Scientist: The target is a putative PTS system enzyme IIA component, enzyme I, from Gammaproteobacteria.

Target sequence: MNKSLITKETILLDFEADSKADAVHRICAHLFLLKKTQDPSGLYRDIIAREEVVSTFAGTHTAIPHTISDYVDEPVLVFARLKDDDFTWNGNDEDVRFIFLLSAPKKDDLKKLRQSQSYVFSSIAQLLGQPKVLDLWLTTEDKQVVLDSLLQAIETNRTITI

Starting minibinder sequence: NNSNPFLTIEDFDKVMKMAEKYGLTDLVDVLPFDSKKGVIHMVFIFRKNGKYVLVVLYFDEEKDRYEFYGDKPKIANLKELREFDDYLKKYV

Predicted structure:
Amino acid sequence: MNKSLITKETILLDFEADSKADAVHRICAHLFLLKKTQDPSGLYRDIIAREEVVSTFAGTHTAIPHTISDYVDEPVLVFARLKDDDFTWNGNDEDVRFIFLLSAPKKDDLKKLRQSQSYVFSSIAQLLGQPKVLDLWLTTEDKQVVLDSLLQAIETNRTITI
Amino acid sequence: NNSNPFLTIEDFDKVMKMAEKYGLTDLVDVLPFDSKKGVIHMVFIFRKNGKYVLVVLYFDEEKDRYEFYGDKPKIANLKELREFDDYLKKYV
């Protein structure tokens, strides 16, 4: 059943973190509690290693930390809304209110994996371009509202690409 | 909604075709970037011979489609990638 990329269990609406490293650590710990990773420290290191190549700050108050990792068995997407409005990703950028953390297992066909990743990321970018969606994400206390907006965009993109 | 800046299979295929033209086969990452002007970019990062090469699309709202940013892939090193945000701000 919960083979979906994102579920209510991976939506965090009152997320607290002091820094990029702290945020990634806390999300990896959450994924361990959900049994999405058996080695949260390994997953953390893989995400940080990817982040050090090029920052995953995506503009529009959003960061998209991600990795391909041996430490997840299935693709997983986490949405986290920062409780505070003074959290930054790189210290000098605009505040980050939304973190989309994506992890996927290694596969033999990296081209297909990157194609799937690009569809997920373009779906997120689509939503970032809609001020009404951003206002909804900032204000809702209902994880289902966030989930529905993300699934609708991802399913629409998937339908078009078939 | 025709105004949605999502990446189509044709967009992905045209990036891969551009990459093939320049001998780029190792696609190591894809990420979005929303510039200060509100222009969505999709950045494709390739690795070749120890160097990173970027193929960038931007969403053209007037044409309602992704277009190539520039006319050829751009070589970058690790330092340029770590400063990528500042690089794009300079040219977008």

Colleague: Every structure and binding effect here is a prediction, and none is measured.

Scientist: The first trial makes the edits Ile9Lys and Pro32Val in the starting binder. What is the predicted consequence for binding?

Colleague: Decline, and a large one. In the parent, the best design so far, Ile9 on the first helix grazes target Gln115 and Tyr119, while Pro32 on the first strand rests against target Ile64 and Phe121. The variant cannot be placed reliably on the target, and this trial cannot separate the two edits. The parent stays.

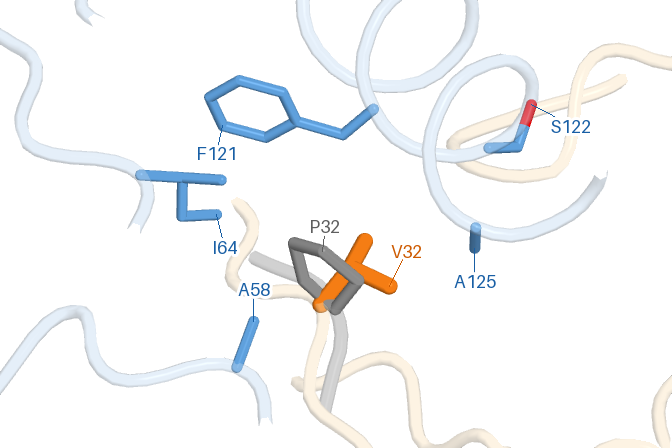
Pro32Val, laid onto the parent's pose near target Ile64 and Phe121, with the old side chain gray, the new one orange and target residues blue. Here and below, any dashes link polar atoms that lie close in one sampled model; the text counts only contacts that most of the models share.

Scientist: How would you characterise the binding outcome of Ile9Glu?

Colleague: Improved predicted binding. Glu9 only brushes target Gln115 and Tyr119, as isoleucine does, while elsewhere binder Tyr52 gains contact with target Val53. A charged side chain may suit this peripheral position better than a hydrophobic one, but the local contacts do not explain the gain. Ile9Glu is carried forward.

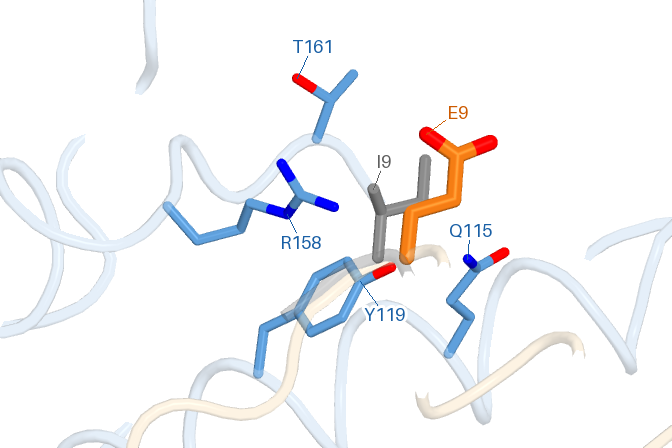
Ile9Glu with target Gln115, Tyr119, Arg158 and Thr161.

Scientist: With Pro32Val added to that parent, does the binder attach better?

Colleague: Yes, it is predicted to. Val32 keeps target Phe121 and gives up Ile64. Binder Val30, Leu31 and Phe44 gain contacts with target Phe121, Val54 and Ser118 respectively, though binder Asp29 and Val30 lose their hydrogen bonds to target Gln117, and Asp29 no longer lies against target His66.

Valine suits a strand better than proline, which may let this segment settle. Pro32Val is kept. Suspicion for the first trial now falls on Ile9Lys, although that edit is not isolated.

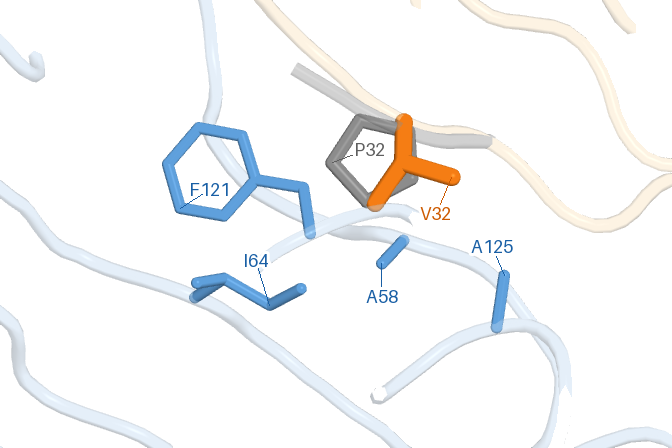
Pro32Val with target Ala58, Ile64, Phe121 and Ala125.

Scientist: Is Glu9Pro something I'd regret ordering, binding-wise?

Colleague: Probably, as predicted binding gets far worse. The parent's Glu9 has only glancing contact with target Gln115 and Tyr119, yet the proline variant has no dependable bound arrangement. Proline lacks a backbone amide hydrogen and restricts the chain, so it may disturb the first helix. Glu9 stays.

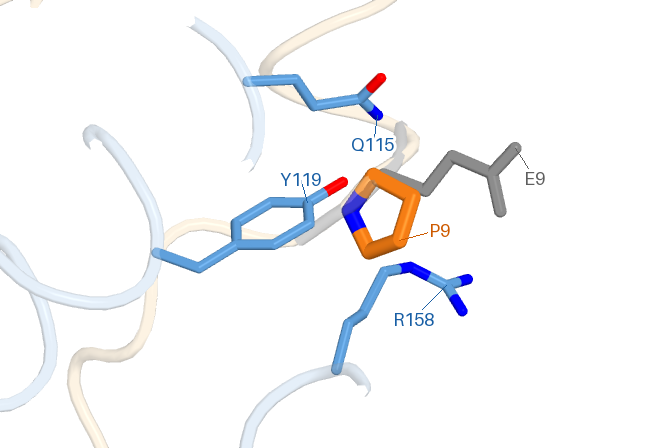
Glu9Pro, laid onto the parent's pose, with target Gln115, Tyr119 and Arg158.

Scientist: Suppose someone swaps in Phe6Leu and Asp85Val. Is that an upgrade?

Colleague: Yes, a large predicted upgrade. In the binder's opening loop, Phe6 contacts target Asn157, while Leu6 reaches Gln126 too. On the second helix, Asp85 lies against target Phe57, whereas Val85 meets target Val54. New hydrogen bonds also reach the target's backbone, from binder Arg82 to Val53 and from binder Lys89 to Ser55 and Phe57.

Removing a charge beside this hydrophobic patch plausibly helps seat the helix, but neither edit can take the credit alone. Both enter the parent.

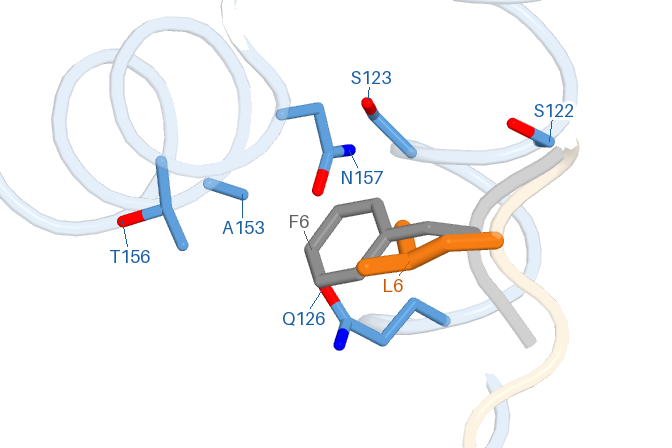
Phe6Leu with target Ser122, Ser123, Gln126 and Asn157.

Scientist: What impact does Val32Leu have on the bound state?

Colleague: The modelled bound state is about as stable as before. Binder Val32 contacts target Phe121, and the longer leucine adds target Ile64 and Ala125. There seems to be room for either, but touching more surface brings no clear benefit. The parent keeps valine.

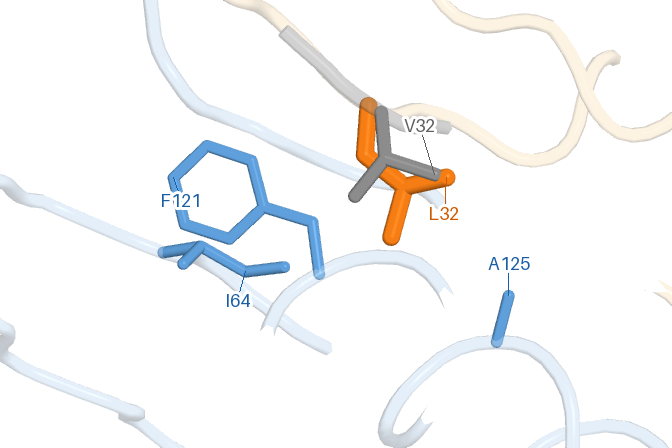
Val32Leu with target Ile64, Phe121 and Ala125.

Scientist: What is the predicted binding consequence of Ile40Leu?

Colleague: Negligible. On the binder's second strand, both residues sit against target Ala125. They are equal in size and similarly hydrophobic, and this small contact appears indifferent to where the side chain branches. Ile40 stays.

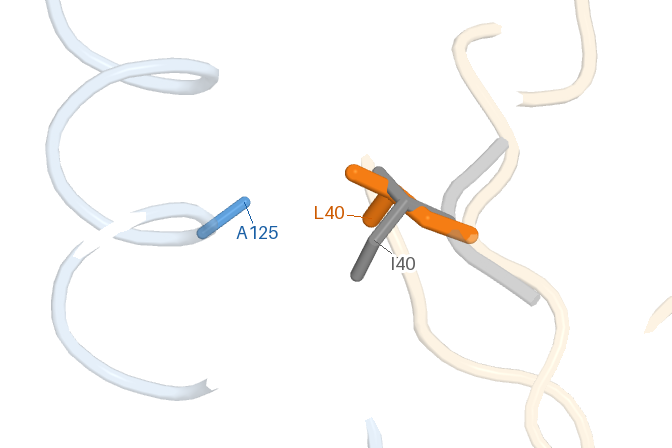
Ile40Leu beside target Ala125.

Scientist: Characterise the binding outcome of Leu6Ala.

Colleague: Essentially unchanged predicted binding. Ala6 retains target Asn157 but loses Gln126, and binder Tyr52 loses target Val53. Bulk seems unnecessary at this loop position, which suggests that leucine's extra contact is not the main source of the earlier paired gain. Leu6 stays.

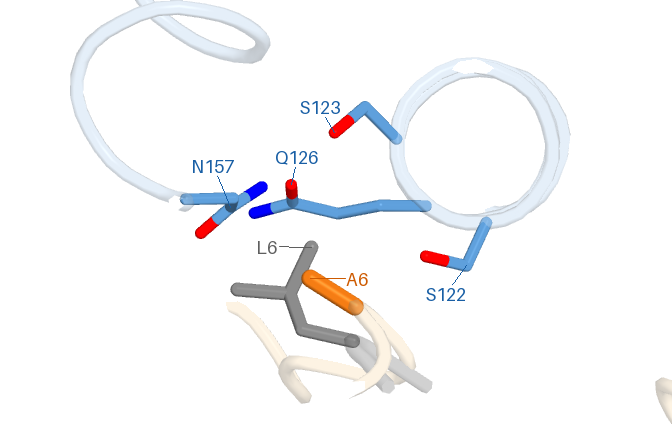
Leu6Ala with target Ser122, Ser123, Gln126 and Asn157.

Scientist: After Met42His, does the binder attach better?

Colleague: No, it is expected to attach about as before. Met42, on the second strand, touches target Ser118 and Ser122, while histidine keeps only Ser122. Binder Phe44 also loses target Ser118, and binder Val30 gains target Gln117. The small, polar serines may tolerate either a flexible chain or a polar ring. The parent is unchanged.

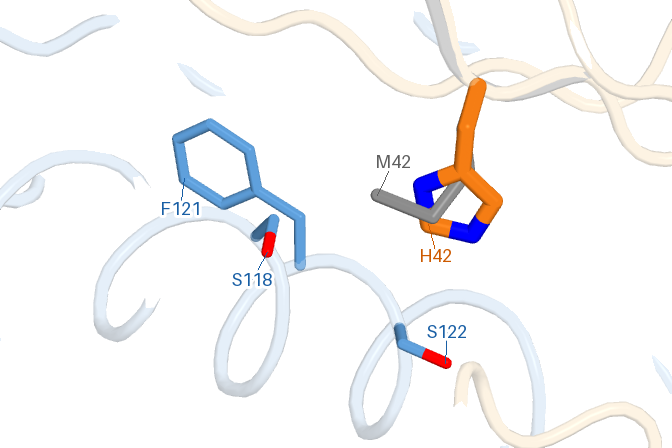
Met42His with target Ser118, Phe121 and Ser122.

Scientist: Would I regret ordering Asp29Gln together with Val30Ala?

Colleague: Probably, because computed binding is far worse. On the parent's first strand, Asp29 forms salt bridges with target Arg50 and Arg114 and a hydrogen bond with His66. Binder Val30 bonds to that histidine through its backbone and nestles against target Ser118 and Phe121.

No trustworthy complex emerges for the variant. Glutamine removes the charge that complements the arginines, and alanine trims hydrophobic surface and favors strands less. Either or both could be responsible, and neither is kept.

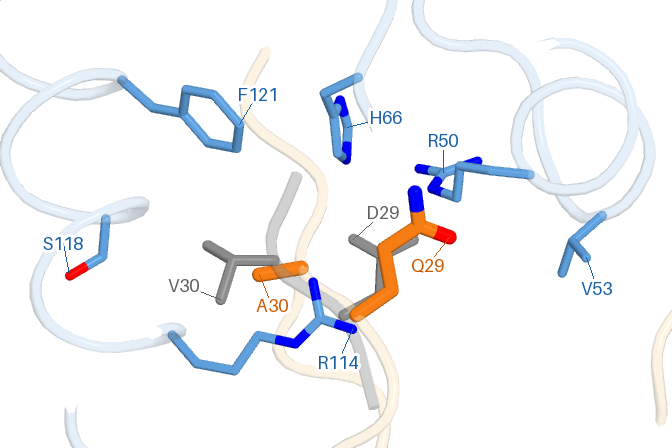
Asp29Gln and Val30Ala, laid onto the parent's pose, with target Arg50, His66, Arg114, Ser118 and Phe121.

Scientist: Would swapping in Glu9Asp be an upgrade?

Colleague: No, the prediction is more of a wash. Binder Asp9 forms a hydrogen bond with target Tyr119, where glutamate only skims that residue and Gln115. The charge is preserved, and a bond at the edge of an interface may add little because water competes for it. Glu9 stays.

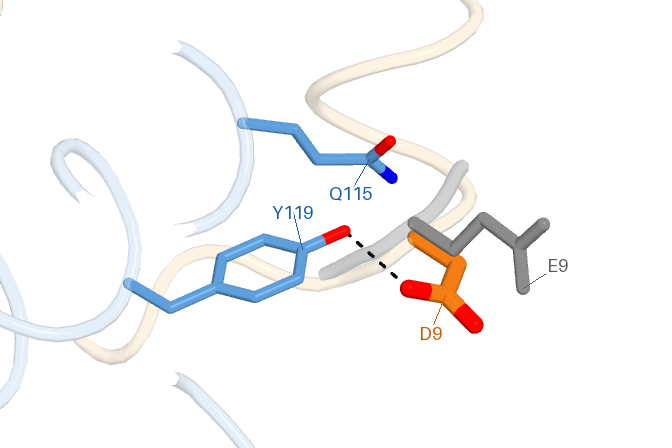
Glu9Asp with target Gln115 and Tyr119.

Scientist: How do Pro5Leu and Val30Ile together affect the bound state?

Colleague: Its predicted stability is about the same. In the binder's loop, Leu5 meets target Gln126 as proline does. Ile30 keeps valine's contacts and adds target Arg114, which also gains a hydrogen bond from the backbone of binder Leu27. However, binder Asn4 loses its bond to target Gln126, and binder Leu6 leaves target Asn157. Gains and losses may cancel, and neither edit is carried forward.

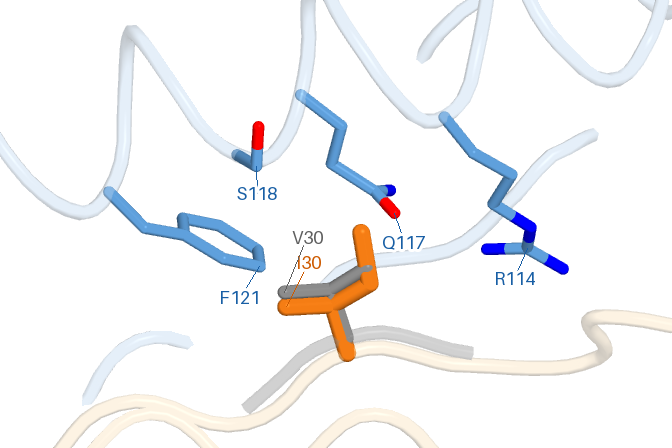
Val30Ile with target Arg114, Gln117, Ser118 and Phe121.

Scientist: Give me a verdict on the computed effect of Phe33Leu on binding.

Colleague: Neutral. Phe33 on the first strand leans on target Ala58, while leucine only just reaches Ala58 and Phe57. Binder Arg82 gains target Val54, but binder Tyr52 loses target Val53 and binder Lys89 loses its bond to target Ser55. The aromatic ring seems dispensable, though the parent retains it.

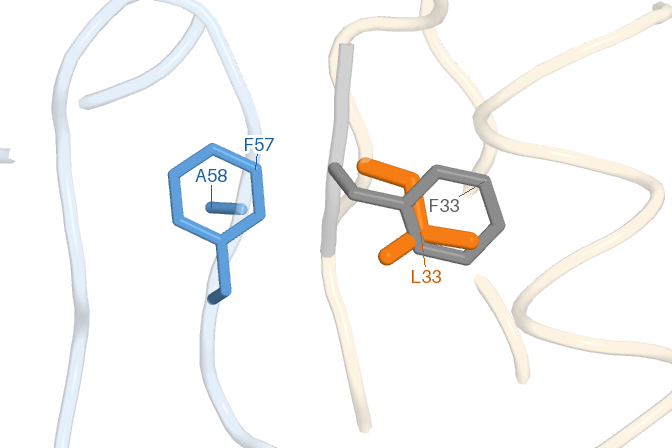
Phe33Leu with target Phe57 and Ala58.

Scientist: What is the binding outcome of Leu6Val?

Colleague: Modelled binding is about unchanged. Val6 keeps target Gln126 and trades Asn157 for Tyr119. Binder Leu7 slips off target Ser118 and Tyr119, while the backbone of binder Leu27 gains a bond to target Arg114. The loop appears able to rearrange at little cost. Leu6 stays.

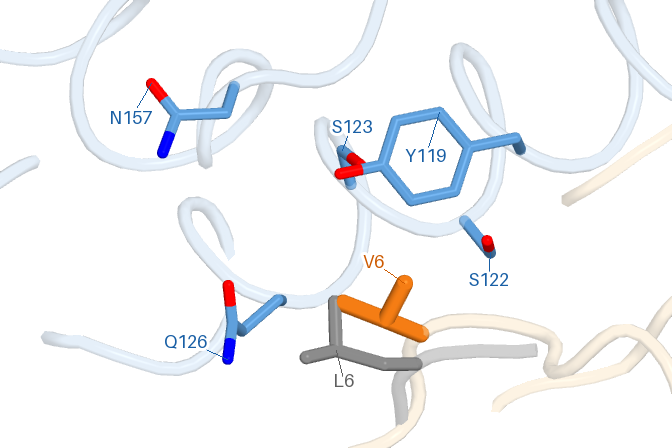
Leu6Val with target Tyr119, Gln126 and Asn157.

Scientist: Does the binder attach better after Asp34Ile?

Colleague: No, about as before in the prediction. Asp34 on the first strand hydrogen-bonds to target Thr60, and isoleucine exchanges that for a hydrophobic contact with target Leu128. Both keep the backbone-to-backbone bond with target Ala58, which may be why such different side chains are tolerated. Asp34 stays.

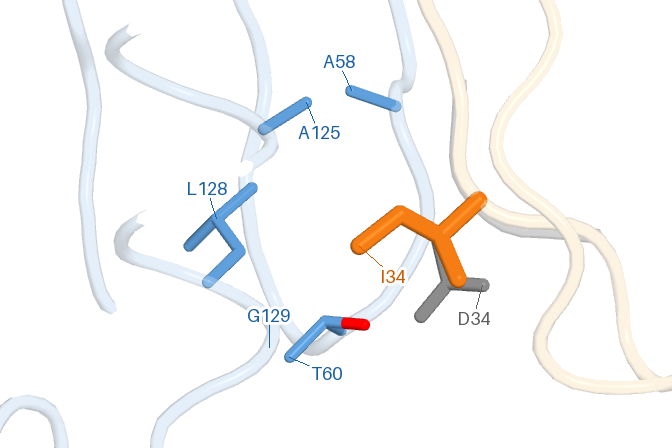
Asp34Ile with target Ala58, Thr60 and Leu128.

Scientist: Is Leu7Phe an order I'd regret?

Colleague: Not really, since predicted binding holds level. Both loop residues cover target Ser118 and Tyr119, but Phe7 rests against Ser122 in place of Leu7's backbone hydrogen bond. Binder Asn4 and Leu6 now bond to target Gln126 through their backbones, and binder Pro5 leaves Gln126 to take over target Asn157 from Leu6. It looks like an even exchange, and Leu7 stays.

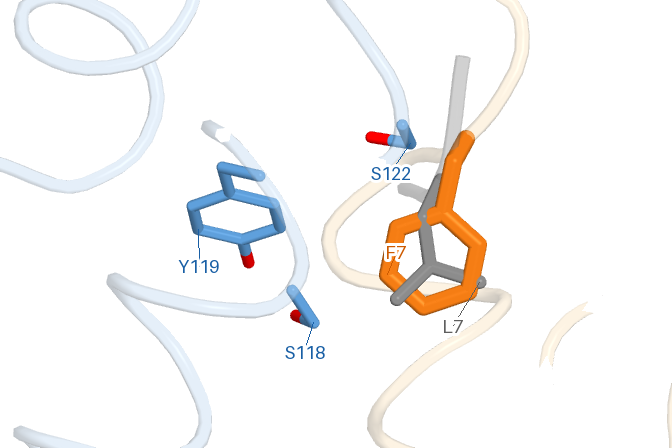
Leu7Phe with target Ser118, Tyr119 and Ser122.

Scientist: Suppose Phe12Ser goes in. Is that an upgrade for binding?

Colleague: No, a large predicted downgrade. Phe12 on the first helix lies against target Lys111 and Gln115. Ser12 loses both and only grazes target Leu33, suggesting a shifted pose. Binder Asp29 loses its contact and salt bridge with target Arg50, and binder Leu6 loses target Asn157.

The ring probably covers the nonpolar stretches of the lysine and glutamine, and may support the binder's own fold. A small, polar serine is poorly suited to either job. Phe12 stays.

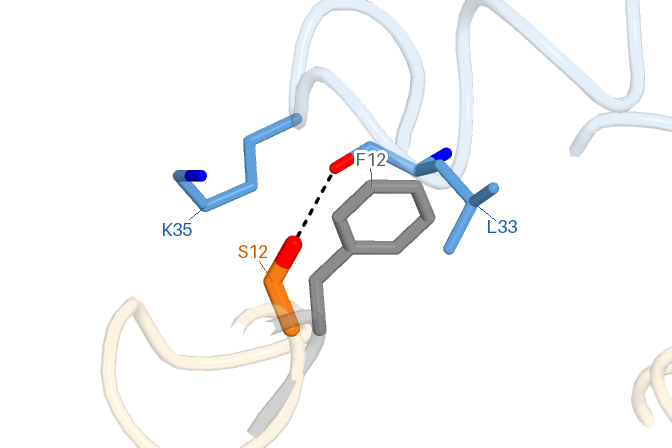
Phe12Ser, with the parent laid onto the new pose, near target Leu33 and Lys35.

Scientist: Which design ranks best overall?

Colleague: The one carrying Phe6Leu, Ile9Glu, Pro32Val and Asp85Val. Its predicted binding is far better than the starting design's, and its interface is modelled with confidence.

Final sequence: NNSNPLLTEEDFDKVMKMAEKYGLTDLVDVLVFDSKKGVIHMVFIFRKNGKYVLVVLYFDEEKDRYEFYGDKPKIANLKELREFVDYLKKYV

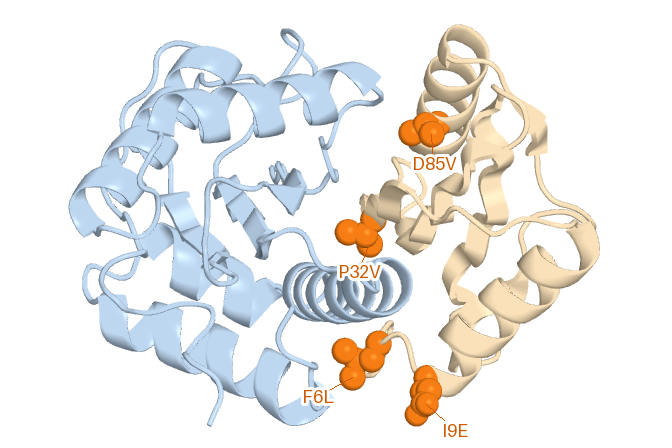
The final complex, with the target pale blue, the binder pale orange and the side chains that differ from the start as orange spheres.

Scientist: What does this target want from a binder?

Colleague: The predictions favor a first strand that bonds through its backbone to target Arg114, His66 and Ala58. Along it, they favor an acidic Asp29 facing target Arg50 and Arg114, and aliphatic side chains at binder positions 30 and 32 against target Phe121.

On the helices, they favor aromatic Phe12 against target Lys111 and Gln115, and an acid at binder position 9. The best design also sets hydrophobic Val85 against target Val54, with binder Arg82 and Lys89 bonding to the nearby target backbone, although the benefit of Asp85Val is seen only alongside Phe6Leu. Binder positions 5, 6, 7, 33, 34, 40 and 42 tolerate the alternatives tried in that design without clear gain.

The predictions argue against proline at binder positions 9 and 32, serine at 12, losing the charge at 29 while shrinking 30, and probably lysine at 9.